A binder for the Zn(2)-C6 fungal-type domain-containing protein from Pleosporales faced a mixed surface of loops, a short strand and neighbouring helices. Nonpolar side chains lay among charges and exposed backbone groups, and the problem was to cover the former while compensating the latter for any water they lost.

Target sequence: MTVYRCKRCEEKKLRCFVDTATGRCAGCISVGAECSLFVSEEEWEKVQREKRQKRLELARIEEDAARVRRELLEVEAREHDFADRDLAILNFQDRAKEQAEGSSAPGG

Starting minibinder, 87 residues: LKIIIANISMLPENVGKLVMLMIRQGKSAKDIIKEIKKAAKEDKKYGYDVSIGPVEINGKDYIIIFISDESDREEDVKELKRQLKNQ

Co-folded model of the target and the binder:
């Protein structure tokens, strides 16, 4: 079992109650002791730097995802172009047959 | 009206640290409870639960976020009252 309480509460085997307005436990407040749960300005600044770094990392991942999506669309466009080319070849072949057959067909 | 998180030691260390950071950031009790409940669902091996209730201690009104089962609430309030006697 992981136990998370301030150093004073752990040493005295006390239940730890955290005041949300101060970030310190009730026991430490009542006796004027320093509370190890309190988040210092230095600790807060470290967390802000890590948060910014993760936001940047996420942005890079999102940019990569957008690039891959764009590449997929380009491949799909090439697939469509192949289908259009095949249809154009068939239409050209049909026109060549009609011209040859029309030229040799008896007037009548 | 003063909001107190009771028995934070019931939380895993990573969750407890997150709660303290949320407090430093000025997050609301609603947001803190939501995060603790989320962690409780994801980590079944710790078996904690979260509830909230008003409690009067020494003539002052508090909103207590309880991190324990229902059988521990009365003991938490008694212990908190004992710790607040010196204030």
């Amino acid at each position: 079992m992981t136990v998370y309480r301030c150093k004073r509460c752990e040493e005295k085997k006390l239940r730890c109650f955290v005041d949300t307005a101060t970030g310190r436990c009730a026991g430490c407040i009542s006796v004027g002791a320093e509370c190890s749960l309190f988040v210092s300005e230095e600790e807060w600044e470290k967390v802000q730097r890590e948060k910014r770094q993760k936001r940047l990392e996420l942005a890079r991942i999102e940019e990569d995802a957008a690039r891959v999506r764009r590449e997929l669309l380009e491949v799909e466009a090439r697939e469509h172009d192949f289908a259009d080319r095949d249809l154009a070849i068939l239409n050209f072949q049909d026109r060549a047959k009609e011209q040859a057959e029309g030229s040799s067909a008896p007037g009548g | 009206l003063k909001i107190i998180i009771a028995n934070i030691s019931m939380l895993p260390e990573n969750v407890g640290k997150l709660v303290m950071l949320m407090i430093r950031q000025g997050k609301s009790a609603k947001d803190i409870i939501k995060e603790i409940k989320k962690a409780a669902k994801e980590d079944k091996k710790y078996g904690y639960d979260v509830s909230i209730g008003p409690v009067e201690i020494n003539g002052k009104d508090y909103i207590i976020i309880f991190i324990s089962d229902e059988s521990d609430r009365e003991e938490d309030v008694k212990e908190l009252k004992r710790q607040l006697k010196n204030q």

All structures and binding outcomes described here came from a predictive model, and none was measured. Each trial was compared with the incumbent, the best design up to that point. Residues belong to the binder unless marked as the target's.

The first trial combined I5->W, G16->Y, I23->N and D76->W, and was expected to hurt badly. In the starting design, I5 in the first strand lay against target V18, and I23 in the first helix against target T20. D76 in the third helix formed a salt bridge with target R15. The variant could not be placed reliably, so crowding by the new rings and loss of the charge pair were only plausible causes.

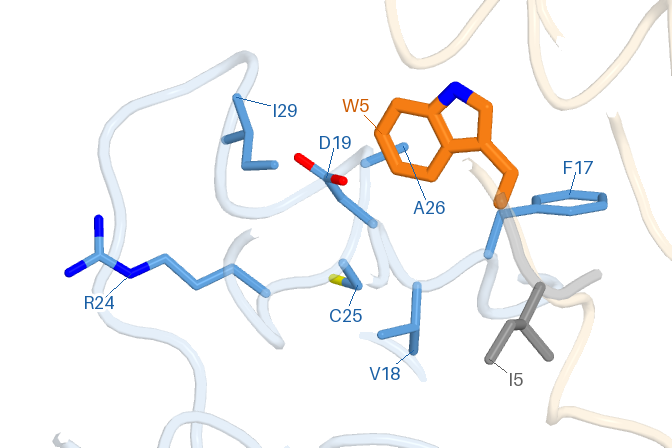
I5->W near target F17, V18 and D19, with the old side chain gray, the new one orange and target residues blue. The close-ups each come from a single predicted structure, whose polar contacts are dashed; a bond that most other predictions lack is treated as absent in the text.

A6->T, tried alone, was expected to make little difference. Alanine in the first strand had only grazed target C16 and F17, whereas threonine made a backbone hydrogen bond with target V18. That bond was apparently insufficient for a gain, and the starting design remained the incumbent.

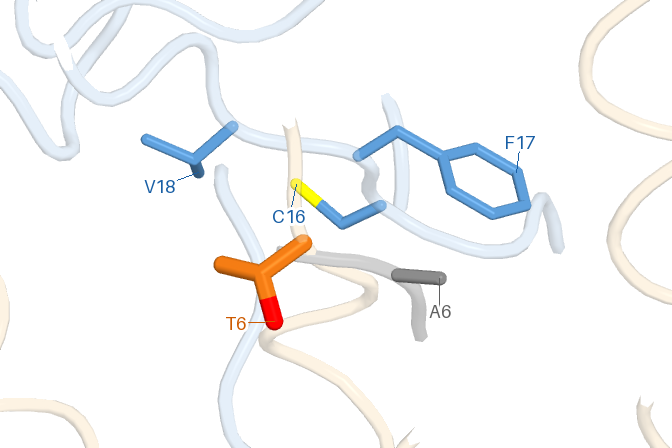
A6->T beside target C16, F17 and V18.

The third trial made I3->F, K17->Q, E79->R and Q83->E, a set expected to hurt severely. In the third helix, E79 had rested against target R15 and F17, while Q83 hydrogen-bonded to the backbone of that arginine. No dependable complex emerged. Repulsion between the new R79 and target R15 may have contributed.

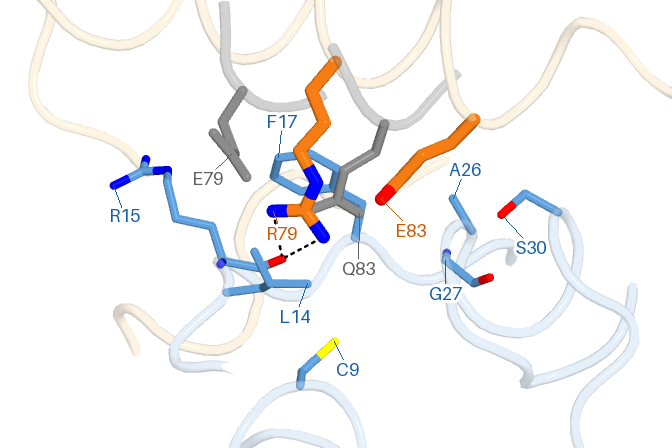
Q83->E and E79->R with target L14, R15, F17 and S30.

Together, I5->G, A6->V, M20->L and I23->L were expected to hurt greatly. M20 had reached from the first helix to target Y4, V18, G23 and L37. Branched leucine might have fitted that space less well than flexible methionine, and glycine removed the side chain that had met target V18. With the variant's placement uncertain, neither idea could be checked.

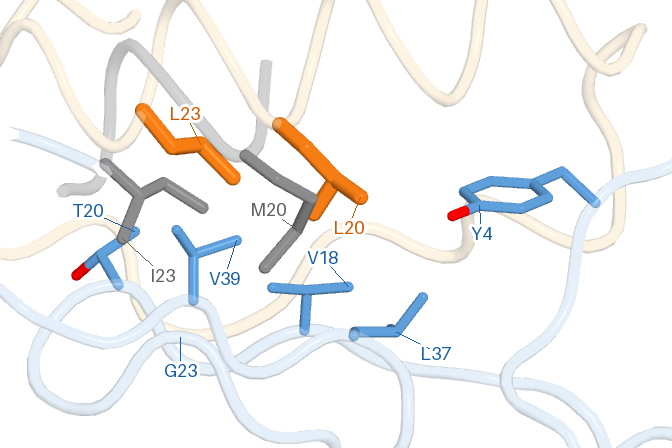
M20->L and I23->L among target Y4, V18, T20, G23 and L37.

The fifth trial, I3->L, N7->K, E13->Q and L84->F, was expected to hurt. L3 gained contact with target D19 and F84 with target A26, but K7 in the first strand brought a positive charge close to target R15. E75 also lost touch with that arginine, and Q83 with target F17. The repulsion and these losses may have outweighed the added packing.

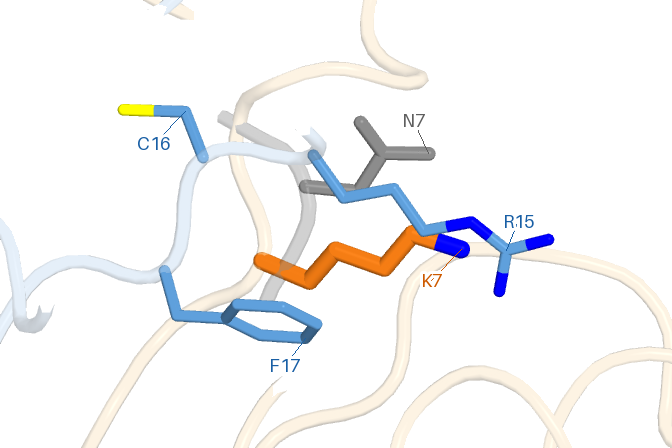
N7->K beside target R15, C16 and F17.

Next came A6->I with R24->Y, a pair expected to help. I6 made the backbone hydrogen bond to target V18 seen with threonine, and also leaned on target T20. In the first helix, Y24 kept the arginine's contacts with target V39 and W44, while its hydrogen bond went to the backbone of target L37 instead of V39. Isoleucine suits a strand, and tyrosine offers both a ring and a hydrogen-bond donor, so either could have contributed. Both mutations entered the new incumbent.

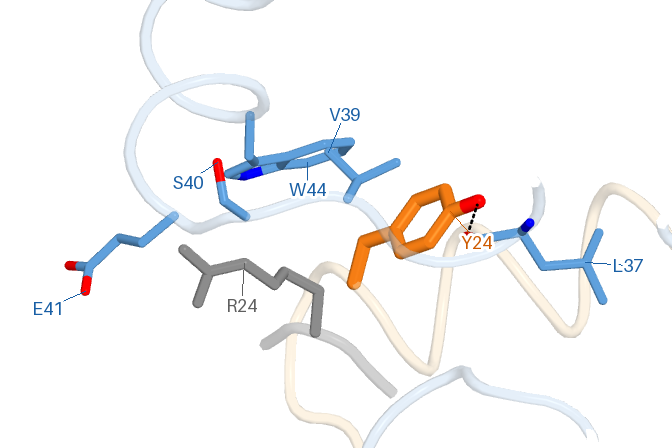
R24->Y with target L37, V39 and W44.

In the seventh trial, I6->G and K45->H were expected to hurt considerably. G6 lost the bond to target V18 and the packing against target T20. Hydrogen bonding to that threonine passed from I4 to I3, and contact with target F17 from I5 to I4, as though the more flexible strand had slipped by a residue. Loop position 45 gave up only a faint contact with target M1.

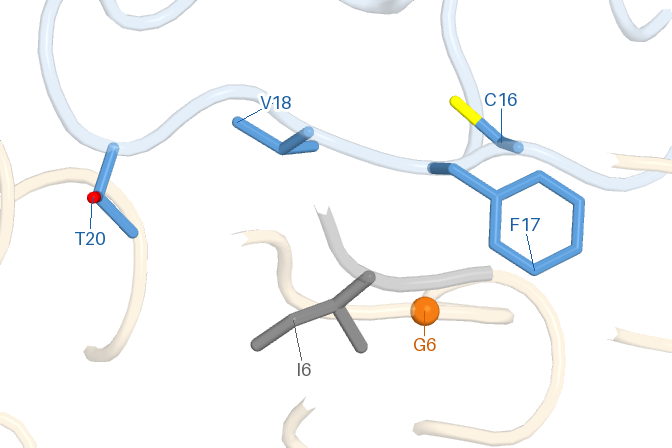
I6->G alongside target C16, F17, V18 and T20.

The combination of E13->I, K17->R, D76->N and E79->K was expected to hurt badly. In the incumbent's first helix, E13 hydrogen-bonded to target T2 and K17 lay against target Y4, while D76 and E79 both met target R15. The variant had no trustworthy placement. Neutralizing one acid and reversing the other probably made a poorer setting for the target arginine.

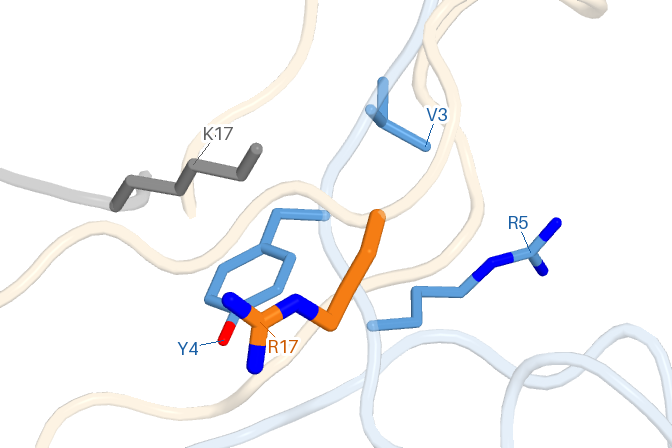
K17->R near target V3, Y4 and R5, with the variant laid onto the earlier design's pose.

The ninth trial brought I5->N, I8->K, M20->F and Y24->R, and was expected to hurt severely. I5, loop residue I8 and M20 had all converged on target V18, and the last two also touched target Y4. An amide, a charge and a rigid ring could each have disturbed this nonpolar cluster, but the model gave no reliable arrangement to distinguish them.

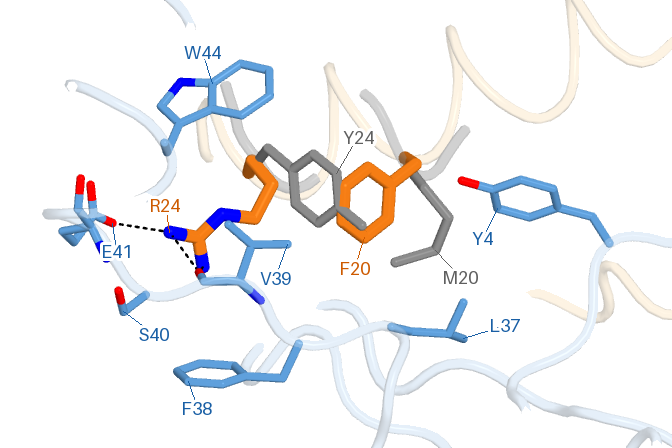
M20->F and Y24->R among target Y4, L37, V39 and W44.

Pairing I6->K with L80->V was expected to hurt greatly. I6 had joined the strand to target V18 and T20, and L80 in the third helix had covered part of target F17. Lysine favors strands less than isoleucine, and valine might have fallen short of the ring, although the complex was too uncertain to show either effect.

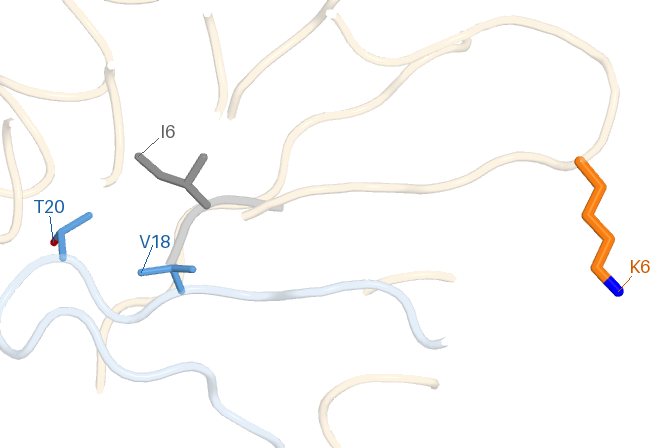
I6->K near target V18 and T20, with the variant superimposed on the earlier design's pose.

Q25->L and N86->T, the eleventh trial, were expected to hurt substantially. L25 in the first helix still met target W44, and T86 near the chain's end remained at the fringe of target S30. The neighbouring Y24 lost its hydrogen bond to the backbone of target L37, but the contacts otherwise did little to explain so large a setback.

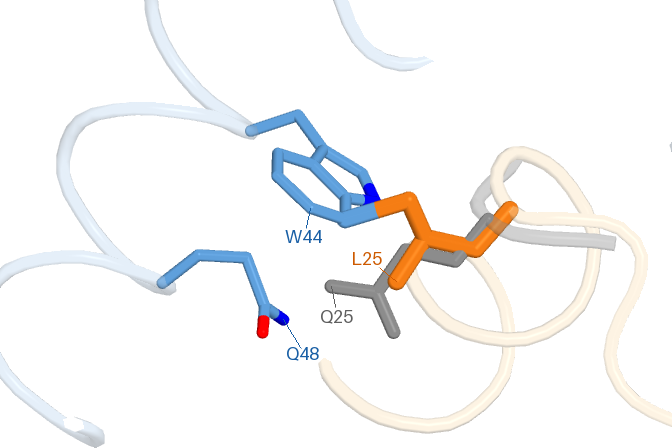
Q25->L near target W44 and Q48, with the old binder laid onto the new pose.

On its own, G16->P was expected to hurt badly. Proline pressed against target Y4, which glycine had only brushed, yet S9 lost contact with target R5 and C16, and E13 lost its backbone hydrogen bond to target T2. Proline lacks an amide hydrogen and constrains the backbone, so it may have distorted the first helix and the preceding loop.

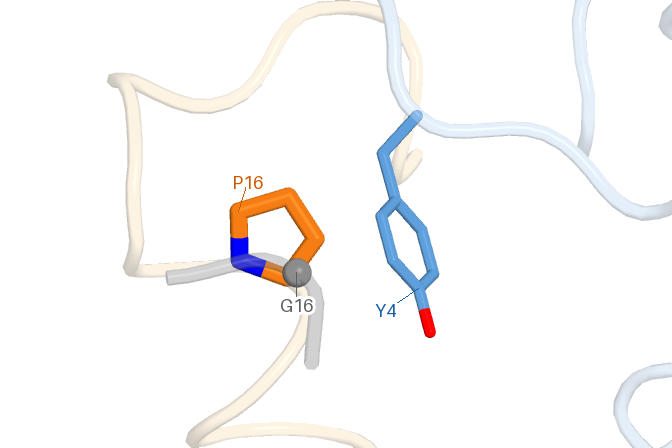
G16->P beside target Y4.

The thirteenth trial made I3->V, I6->L, N7->T and L11->T, which together were expected to hurt. L6 touched target F17 but gave up the bond to target V18 and the packing on target T20, while T7 retained little of the asparagine's contact with target F17. V3 now hydrogen-bonded to target T20. The strand seemed to have shifted, suggesting that a nonpolar residue at position 6 did not guarantee its alignment.

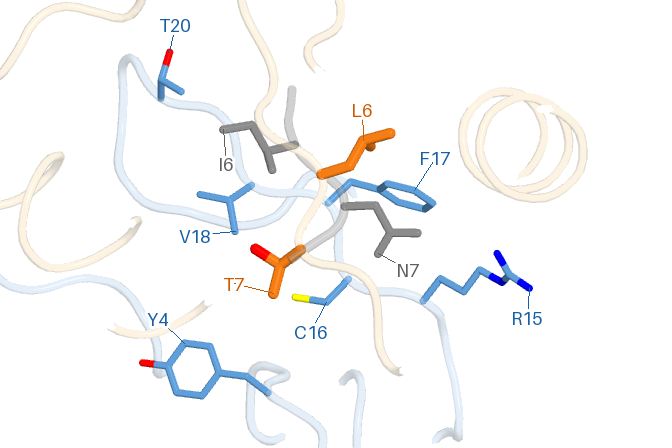
I6->L and N7->T with target C16, F17, V18 and T20.

I6->G, K17->E, Y24->R and Q25->E were tried next and were expected to hurt. The strand slipped as it had with the earlier G6, and E25 largely withdrew from target W44. E17 still met target Y4, and R24 preserved the tyrosine's contacts, including the bond to target L37. The contacts did not explain why this variant suffered less than that of the seventh trial.

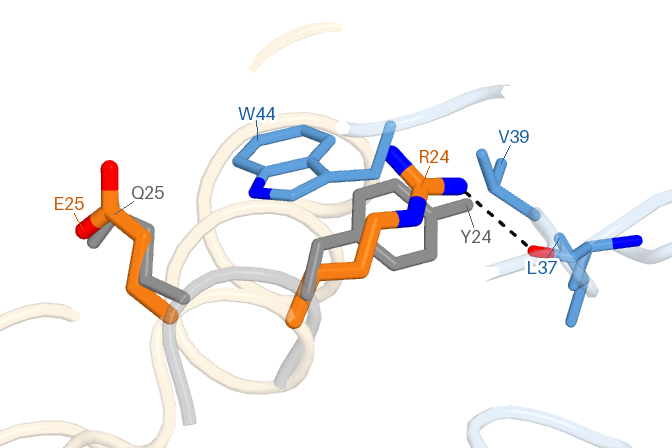
Y24->R and Q25->E near target L37, V39 and W44.

The fifteenth trial was the single mutation I8->L, which was expected to help. This loop residue kept its backbone hydrogen bond with target C16 and its packing against target C16 and V18, but exchanged target Y4 for target L37. Meanwhile E13 gained contact with target Y4 and I23 with target V18, although S9 no longer packed against target C16. Moving the side chain's branch point apparently let the nonpolar cluster settle better, and L8 joined the incumbent.

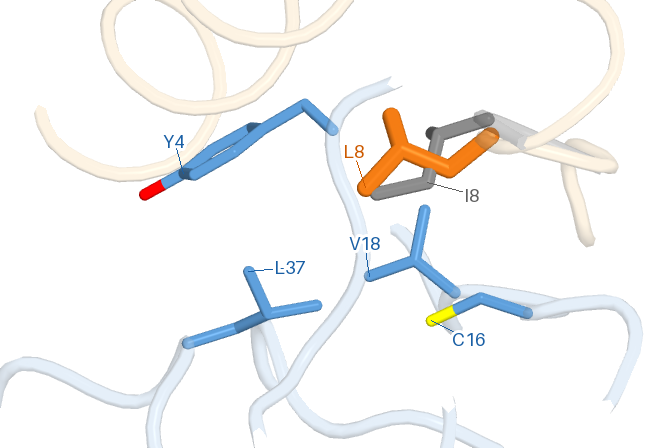
I8->L among target Y4, C16, V18 and L37.

In the sixteenth trial, I5->V, M10->A, D31->E and D61->E were expected to help. V5 still met target F17 and V18 and added target D19, while the other mutated residues made no lasting contact. I64 in the third strand reached target F17, Q83 moved from that ring to target L14, and L84 met target A26. The smaller valine may have allowed closer seating, but its effect was not isolated. All four mutations were kept.

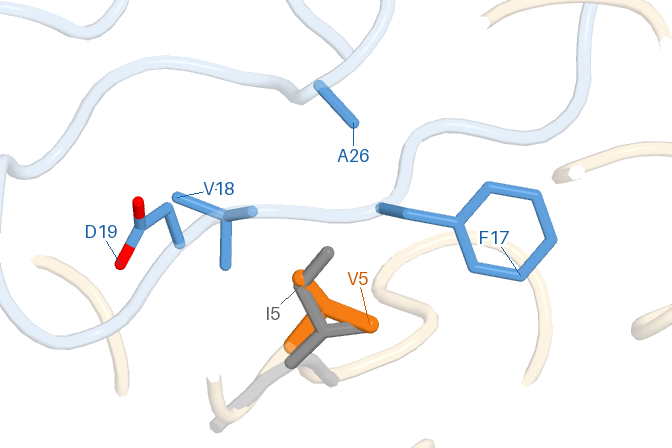
I5->V with target F17, V18, D19 and A26.

This last incumbent was the best design overall and was predicted to bind far better than the start. It carried I5->V, A6->I, I8->L, M10->A, R24->Y, D31->E and D61->E.

Final sequence: LKIIVINLSALPENVGKLVMLMIYQGKSAKEIIKEIKKAAKEDKKYGYDVSIGPVEINGKEYIIIFISDESDREEDVKELKRQLKNQ

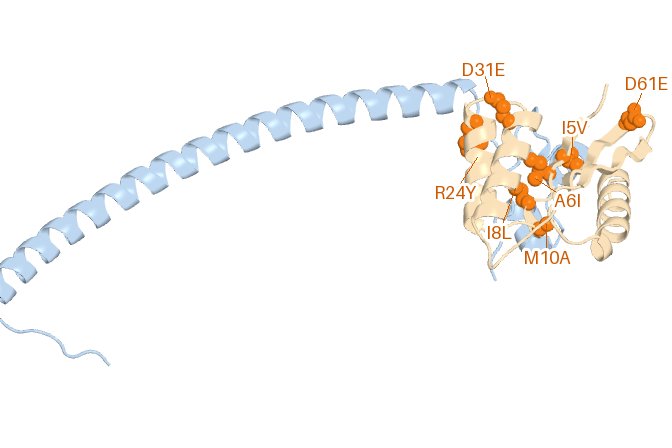
The whole final complex, with the target pale blue, the binder pale orange and side chains that differ from the start as orange spheres.

The predictions favored a binder whose backbone at positions 4, 6 and 8 paired with target T20, V18 and C16, with valine at 5, isoleucine at 6 and leucine at 8. In the first helix, nonpolar M20 and I23 completed the cover over target V18, E13 hydrogen-bonded to target T2, and Y24 combined packing on target V39 and W44 with a bond to the target backbone. The third helix supplied acidic D76 and E79 beside target R15, and nonpolar L80 against target F17.

The predictions disfavored proline at 16 most clearly. From combined mutations, and therefore less firmly, they also argued against glycine, lysine or leucine at 6, positive charge near target R15, polar or bulky replacements around target V18, and changes to M20 or Q25. Added contact alone did not ensure a predicted gain, and the favored designs refined their nonpolar fit while keeping the strand in register.